# Two helices against a helical target: a walk through the interface

## The starting design and how it sits

The target is an anti-sigma factor antagonist from an Ignavibacteria bacterium. The binder is a small protein of two helices joined by a short loop. Every structure and every binding outcome described here was computed by a model, not measured in a laboratory.

Target: MTENEQITERLVDETLIVALSGQFTGGEESEAFQTVLQRALVNGSKTVVVDLERVAYINSSFIGGLLAAHTSISRKGGAIVLCNVPEALQQILHVTRLDNVFDSYSSVDEALDAHNNDQ

Starting design: SESKKEILEKEIEILQEDFLKNVKSILKLVAEDDSEEVYERAREKYAKLIERLLEKYELLKSAD

Backbone model:
């Protein structure tokens, strides 16, 4: 059982909240994030909320991994949503036109409210 | 310089359209094959396409 200090997880009902901090540029930290996403897929989580408030830097490898996971979880009826998206990442999402693929929210609580049908 | 900017803008639009077509193609493959191999290849291909698009976008910004 390993936990990366750049990644924390908590489960709220059927929603997995994954908080990221620091830099994600394709190294071990990015593979750890992919492991979390793959585990969510296997465990059947319906919604994964990725909290980006403390993220300092990302690159195309990070976005590619996020999109691949979104593709897979959407096939199973789930969703990956973003919150607290830094301005630099917002610009990247716009240029790639992925701002129409990912729903984003200004806080974790707003993401939970939007995807909470039974509470 | 205006011609260069227009060329870059058109190239970015082409790459954006090509990227979206690739997303649809990859989605179809992932829907048909649940293997880790297909997932990892999809991740790698997305990353390369996004990197190419962002490189062109940086060129456009510097041509301004």
């Amino acid at each position: 059982m390993t936990e990366n200090e750049q990644i924390t997880e908590r489960l709220v009902d059927e929603t997995l909240i994954v908080a990221l901090s620091g830099q994600f540029t394709g190294g071990e930290e990015s593979e750890a994030f992919q492991t979390v996403l793959q585990r969510a897929l296997v465990n059947g989580s319906k919604t994964v909320v990725v909290d980006l408030e403390r993220v300092a830097y990302i690159n195309s490898s990070f976005i590619g991994g996020l999109l691949a996971a979104h593709t897979s979880i959407s096939r199973k009826g789930g969703a990956i949503v973003l919150c607290n998206v830094p301005e630099a990442l917002q610009q990247i999402l716009h240029v790639t036109r992925l701002d129409n693929v990912f729903d984003s929210y200004s806080s974790v609580d707003e993401a939970l409210d939007a995807h909470n049908n039974d509470q | 310089s205006e011609s260069k900017k227009e060329i870059l803008e058109k190239e970015i639009e082409i790459l954006q359209e090509d990227f979206l077509k690739n997303v649809k193609s990859i989605l179809k493959l992932v829907a048909e094959d649940d293997s880790e191999e297909v997932y990892e290849r999809a991740r790698e291909k997305y990353a390369k396409l996004i990197e190419r698009l962002l490189e062109k976008y940086e060129l456009l910004k510097s041509a301004d």

Both binder helices lay across a largely helical face of the target. From helix 1, Gln16 hydrogen-bonded to Arg97 and to the backbone of Val95, while Phe19 covered Leu67 and Leu98. In the loop, Asp34 formed a salt bridge with the target's Arg75. Helix 2 ran past Gly64, Leu67 and Ala68, with Tyr46 in the middle, and ended with Leu53, Leu54 and Tyr57 near Ile92 and Val95.

## The first half of helix 2

The first variant carried Y39R. Tyr39, near the start of helix 2, hydrogen-bonded to the target's Gln34 and lay against Gln38, Ala68, Ala69 and Ser72. Predicted affinity was essentially unchanged, and the starting design was kept. Arg39 turned to Gln38 and Leu41 instead, so one set of polar and surface contacts probably stood in for another.

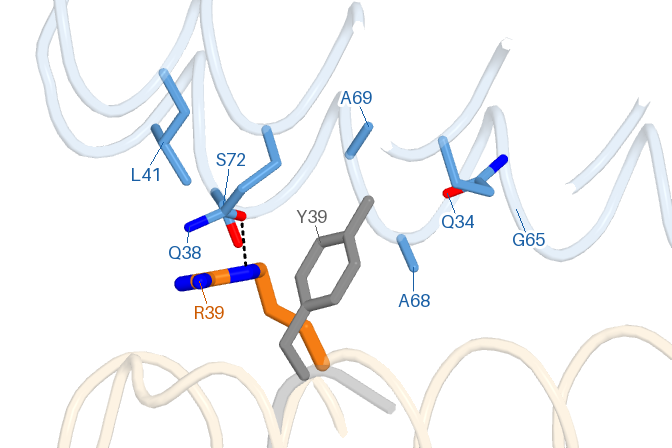
Close-up of Y39R, with the old side chain in gray, the new one in orange, and the target's Gln34, Gln38, Leu41, Gly65, Ala68, Ala69 and Ser72 in blue. Here and below, any dashes link polar atoms that lie close in one sampled model; the description keeps to bonds found in a majority of the models.

Next came Y46F. Tyr46 sat on Gly64, Leu67 and Ala68 and hydrogen-bonded to Thr71. This variant was predicted to bind more tightly and became the best design so far. Phe46 kept the ring contacts and gave up only the hydrogen bond, which suggests that this greasy patch suits a ring without a polar group.

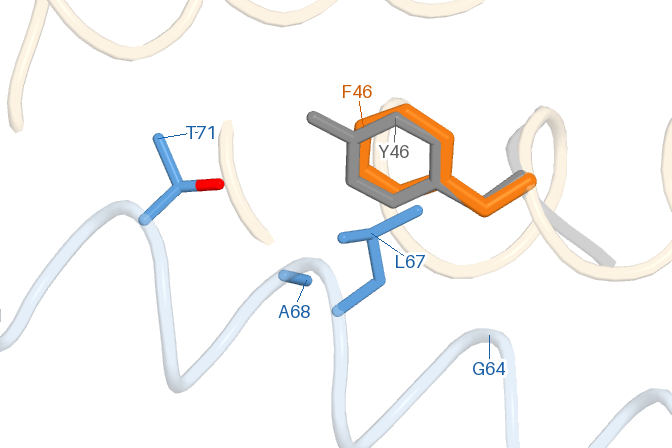
Close-up of Y46F beside the target's Gly64, Leu67, Ala68 and Thr71.

The following variant tested R43A. Arg43, one turn before Phe46, lay along the target's Gln34 and Gly65. The replacement was predicted to bind more weakly, so it was dropped. Ala43 only grazed Gly64, Gly65 and Ala68; in this setting, the short side chain probably left too much surface uncovered.

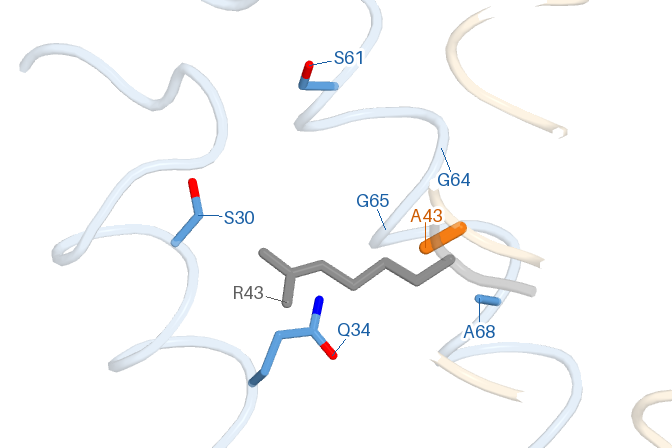
Close-up of R43A, with the target's Ser30, Gln34, Ser61, Gly64, Gly65 and Ala68.

## Helix 2 from end to end, with a touch of helix 1

Three replacements then came together: I26V/Y39R/L53I. Ile26, on helix 1, had no lasting contact with the target, Tyr39 touched Gln34, Ala68, Ala69 and Ser72, and Leu53 lay on Val95 and Thr96. Predicted affinity increased, and the trio was carried forward. Arg39 again met Gln38 and Leu41, Ile53 kept Val95, and the unchanged Asp34 gained a hydrogen bond to Ser72. Y39R had made no difference alone, but the gain cannot be assigned to any one of the three.

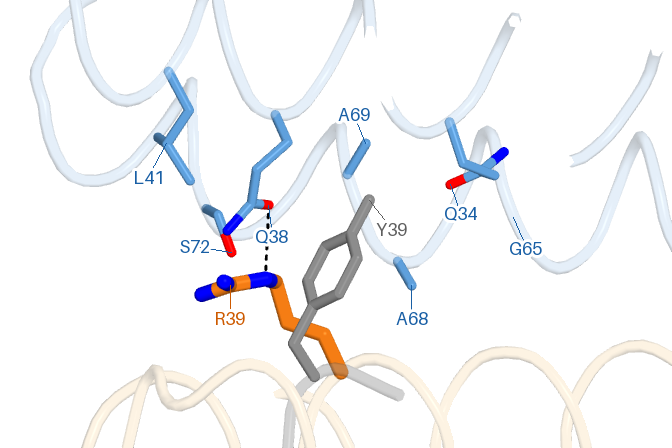
Close-up of Y39R from the triple variant, with the target's Gln34, Gln38, Leu41, Gly65, Ala68, Ala69 and Ser72.

A47I changed a small residue in the middle of helix 2. Ala47 lay against Ser61, and its backbone hydrogen-bonded to Ser60. The variant was predicted to bind more weakly and was set aside. Ile47 touched Ser60, Ser61 and Gly64, but the backbone hydrogen bond was gone, as was Arg39's bond to Gln38. The extra bulk probably crowded a close approach.

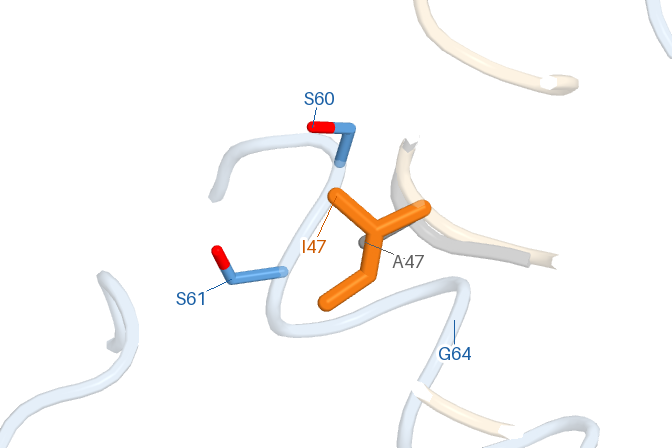
Close-up of A47I, with the target's Ser60, Ser61 and Gly64.

E51S came one turn further along, where Glu51 only brushed the target's Ser60. Predicted binding hardly moved, and Glu51 stayed. Ser51 made the same light contact, so there was little to win or lose.

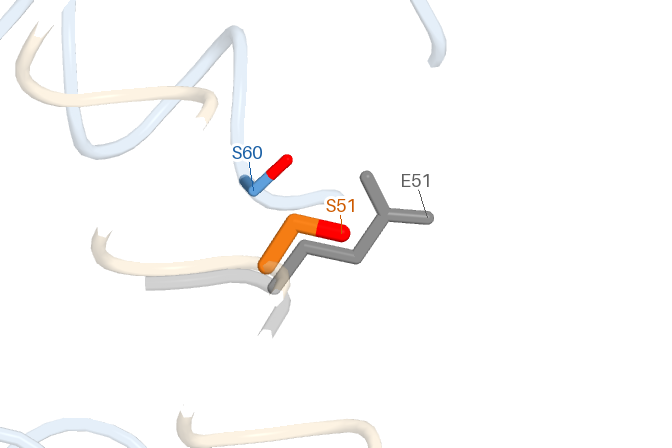
Close-up of E51S next to the target's Ser60.

Position 39 returned with R39L, replacing an arginine that hydrogen-bonded to Gln38 and lay on Leu41. Once more predicted affinity was about level, and Arg39 was retained. Leu39 made only light contact with Gln38, Leu41 and Ala68, while Asp34 picked up a salt bridge with Lys76. This edge of the interface seems tolerant of quite different side chains.

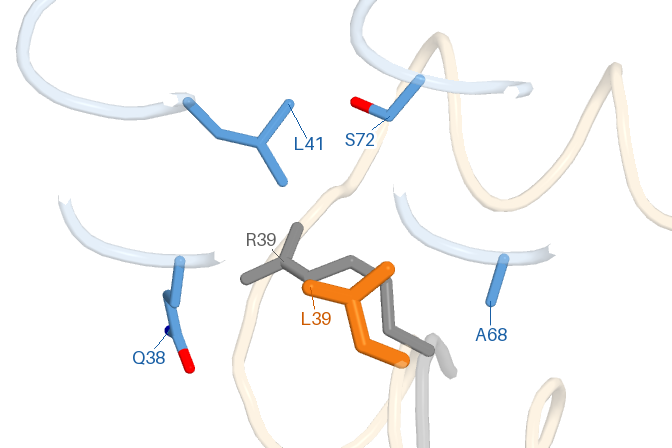
Close-up of R39L, with the target's Gln38, Leu41, Ala68 and Ser72.

## The far end of helix 2

The next variant paired L54K/Y57R. Leu54 covered Ile92; Tyr57 lay on Gln91 and Val95 and hydrogen-bonded to Gln91. Predicted affinity decreased sharply, and the best design so far was unchanged. The model could not place this variant reliably, so there are no new contacts to read. Putting two positive charges where greasy and aromatic side chains had met Ile92 and Val95 is a likely cause, though the two were not separated.

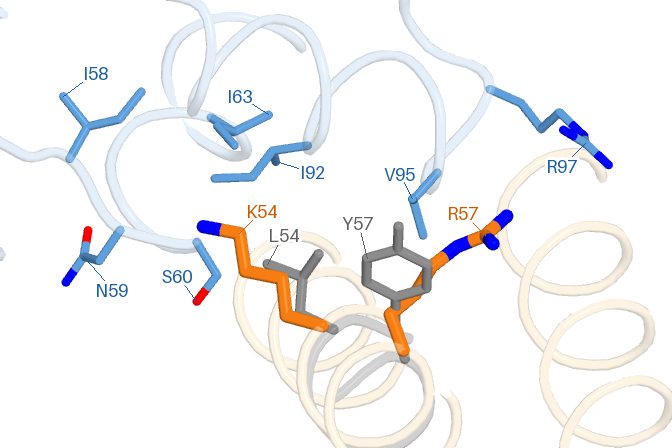
L54K and Y57R laid onto the earlier design's pose, with the target's Ile58, Asn59, Ser60, Ile63, Ile92, Val95 and Arg97.

## The loop and the residues beside it

A31N/R43I/I50A touched both helices. Ala31 grazed Arg75, Arg43 lay on Gln34, Gly64 and Gly65, and Ile50 sat on Ser60 and Ile63. This variant was predicted to bind far more weakly and was not adopted. Asn31 gained a backbone hydrogen bond to Arg75, Ile43 shifted to Ala68, and Ala50 still reached Ser60 and Ile63. Less greasy bulk at position 50 may have contributed, but the contacts do not account for so large a drop.

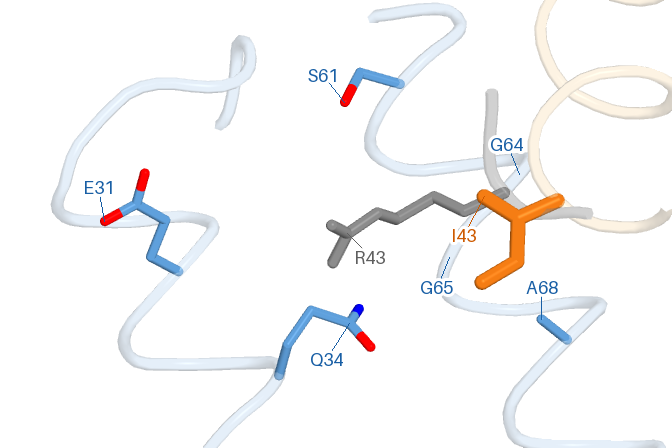
Close-up of R43I from the triple variant, with the target's Glu31, Gln34, Ser61, Gly64, Gly65 and Ala68.

D34Q altered the loop itself, where Asp34 hydrogen-bonded to Ser72 and formed a salt bridge with Arg75. The result was weaker predicted binding, and Asp34 stayed. Gln34 on the binder kept the bond to Ser72 but, being neutral, could not keep the salt bridge, which is the probable cost.

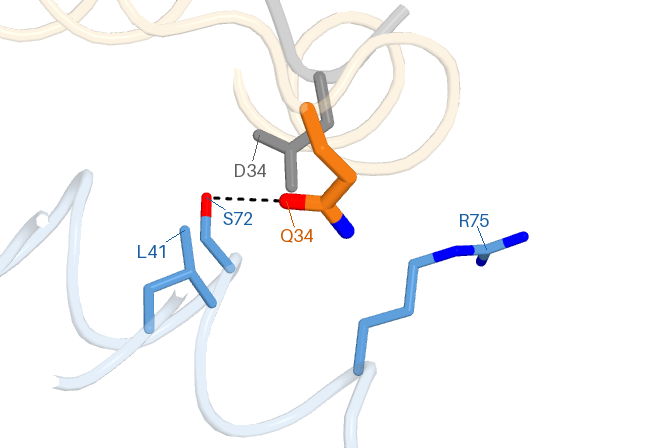
Close-up of D34Q, with the target's Leu41, Ser72 and Arg75.

## The central patch and the start of helix 1

R39E/F46L/E51Q changed three helix 2 positions. Arg39 bonded to Gln38, Phe46 covered Gly64, Leu67 and Ala68, and Glu51 brushed Ser60. Predicted affinity fell steeply, and none of the three was kept. Gln51 gained a hydrogen bond to Ser60, but Leu46 held only Leu67 and Glu39 made only faint contacts. The lost ring at position 46 is a plausible contributor, not an isolated one.

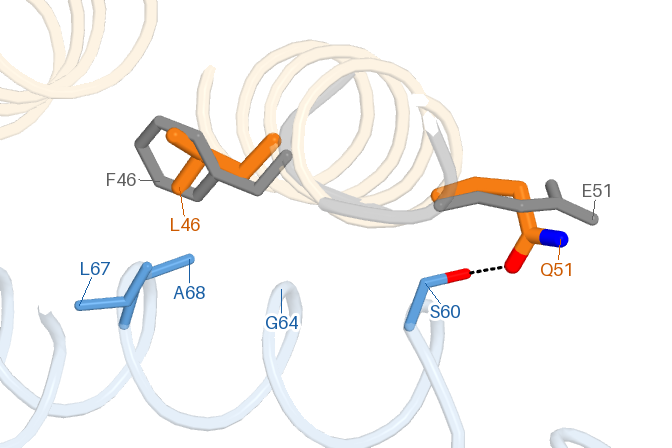
Close-up of F46L and E51Q, with the target's Ser60, Gly64, Leu67 and Ala68.

Q16I moved to helix 1, where Gln16 hydrogen-bonded to Arg97 and to the backbone of Val95. The variant was predicted to bind more weakly, leaving Gln16 in place. Ile16 still lay on Arg97, but its side chain cannot hydrogen-bond, which probably explains the loss.

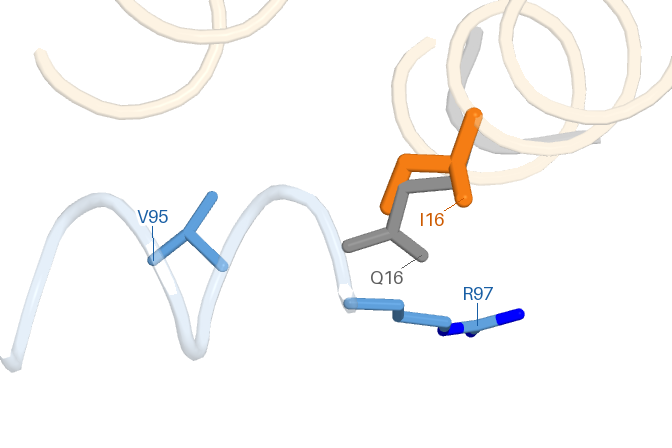
Close-up of Q16I, with the target's Val95 and Arg97.

One turn on, F19L replaced a ring that touched Leu67 and Leu98. It was predicted to bind more tightly and became the new best design so far. Leu19 kept only Leu98, yet Val26 now met Thr71, Val30 met Arg75 and Ile50 met Leu98. The smaller side chain may have let its neighbors settle closer.

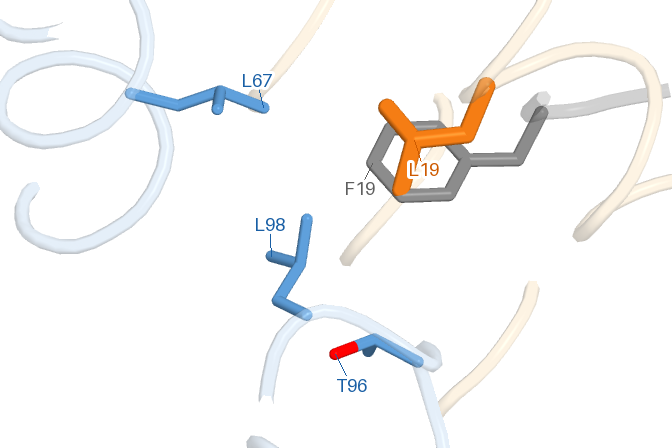
Close-up of F19L, with the target's Leu67, Thr96 and Leu98.

Q16H/A47P then joined the two helices in one variant. Gln16 bonded to the backbone of Val95 and lay on Arg97; Ala47 made light contact with Ser60, Ser61 and Gly64. Predicted binding was much weaker, and both replacements were discarded. No reliable placement emerged. Proline disrupts helices, so A47P is a reasonable suspect, but Q16H was not tested apart from it.

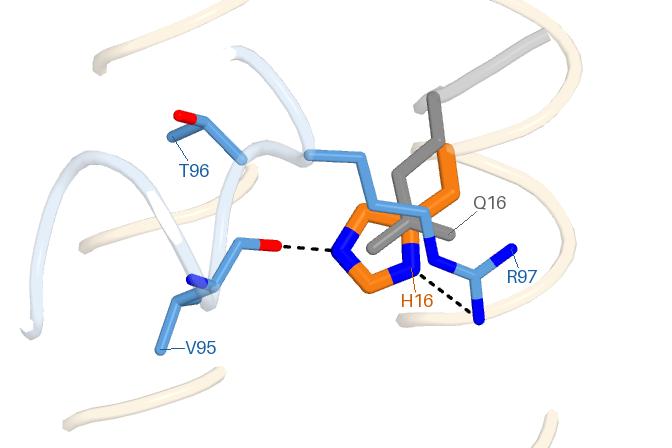
Close-up of Q16H from the double variant, with the target's Val95, Thr96 and Arg97.

## Where both helices share the groove

F46M/L54V trimmed two greasy contacts: Phe46 on Gly64, Leu67 and Ala68, and Leu54 on Ile92. A large decrease in predicted affinity followed, and the earlier residues stayed. Met46 lost Gly64, while Val54 still reached Ile92; on helix 1, Leu27 and Val30 lost Thr71 and Arg75. Poorer filling of the patch is likely, with the blame unassigned.

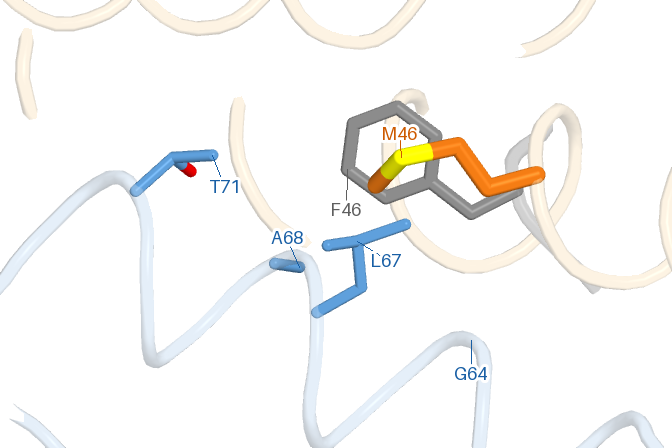
Close-up of F46M, with the target's Gly64, Leu67, Ala68 and Thr71.

V23M/K48E came next. Val23 rested on Leu67, and Lys48 had no lasting contact. Predicted affinity stayed about where it was, so neither was carried forward. Met23 added Val101 and Glu48 remained clear of the target; the extra reach brought no visible benefit.

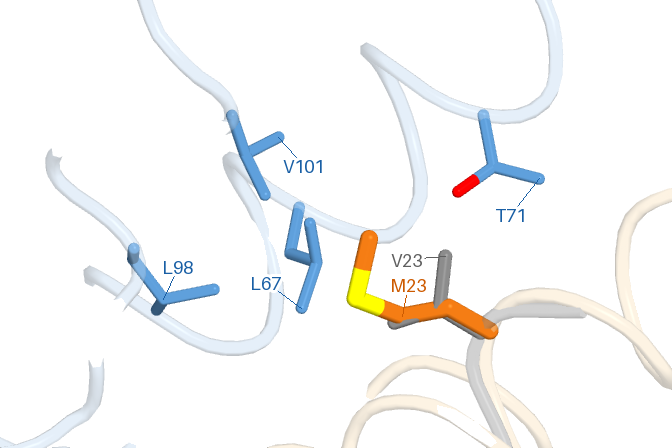
Close-up of V23M, with the target's Leu67, Thr71, Leu98 and Val101.

Q16E put a negative charge where Gln16 bonded to the backbone of Val95 and lay on Arg97. Predicted binding became far weaker, and Gln16 was kept. Glu16 did form a salt bridge with Arg97, but the bond to Val95 disappeared, and the new charge pairing apparently did not make up for it.

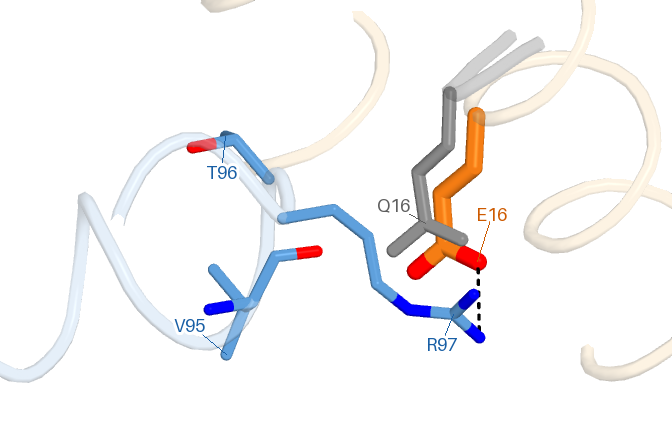
Close-up of Q16E, with the target's Val95, Thr96 and Arg97.

L27G/R43A made two side chains smaller. Leu27 lay on Thr71; Arg43 formed a salt bridge with Glu31 and covered Gly64 and Gly65. The pair was predicted to bind more tightly and became the best design so far. Gly27 gained a backbone hydrogen bond to Arg75, Asp34 a salt bridge with Lys76, and Ile50 contact with Thr96, while Ala43 touched its surroundings lightly. Less bulk may have allowed a closer fit. R43A had lost ground alone in an earlier background, and L27G was never tried alone, so the credit belongs to the pair.

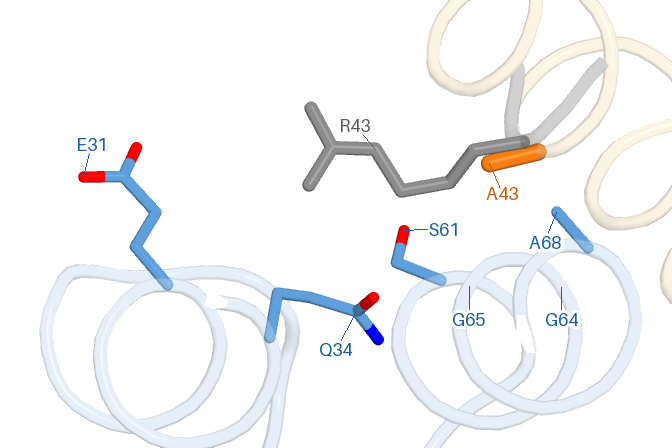
Close-up of R43A from the double variant, with the target's Glu31, Gln34, Ser61, Gly64, Gly65 and Ala68.

## The finished interface

The L27G/R43A variant was the overall best, and it was predicted to bind far more tightly than the starting design. It combines F19L, I26V, L27G, Y39R, R43A, Y46F and L53I.

Final design: SESKKEILEKEIEILQEDLLKNVKSVGKLVAEDDSEEVRERAAEKFAKLIERILEKYELLKSAD

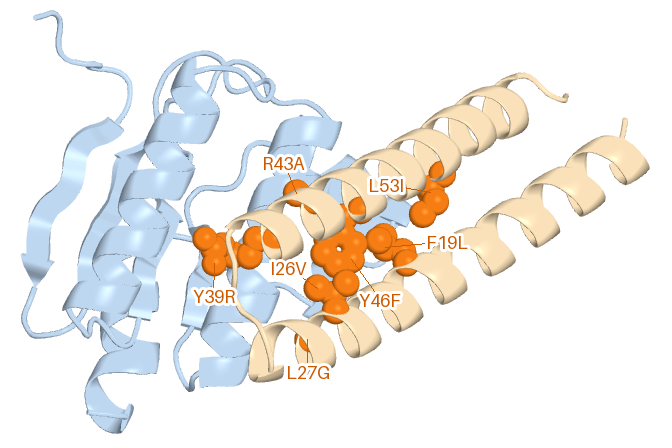
The whole final complex, with the target in pale blue, the binder in pale orange, and the side chains that differ from the start as orange spheres.

## What this target wants from a binder

The predictions favor a greasy core on helix 2. Position 46 wants a phenylalanine on Gly64, Leu67 and Ala68: losing tyrosine's hydroxyl helped, and leucine and methionine appeared only in variants that fared far worse, always with other changes. Ile50, Ile53, Leu54 and Tyr57 extend that surface towards Ile63, Ile92 and Val95. Charge at 54 and 57 together looks best avoided, as does trimming 50 or 54, although neither was trimmed alone.

On helix 1, position 16 wants a glutamine that can reach the backbone of Val95; isoleucine and glutamate both lost that bond and ranked lower. Position 19 favors leucine over phenylalanine. In the loop, an acidic Asp34 suits the target's Arg75 and Lys76.

Small residues matter where the helices come close. Alanine is favored at 47 over isoleucine, and proline there is a risk. Glycine at 27 with alanine at 43 worked as a pair, which shows that a replacement's value can depend on its background. Position 39 accepted tyrosine, arginine or leucine about equally, so it offers less leverage than the core.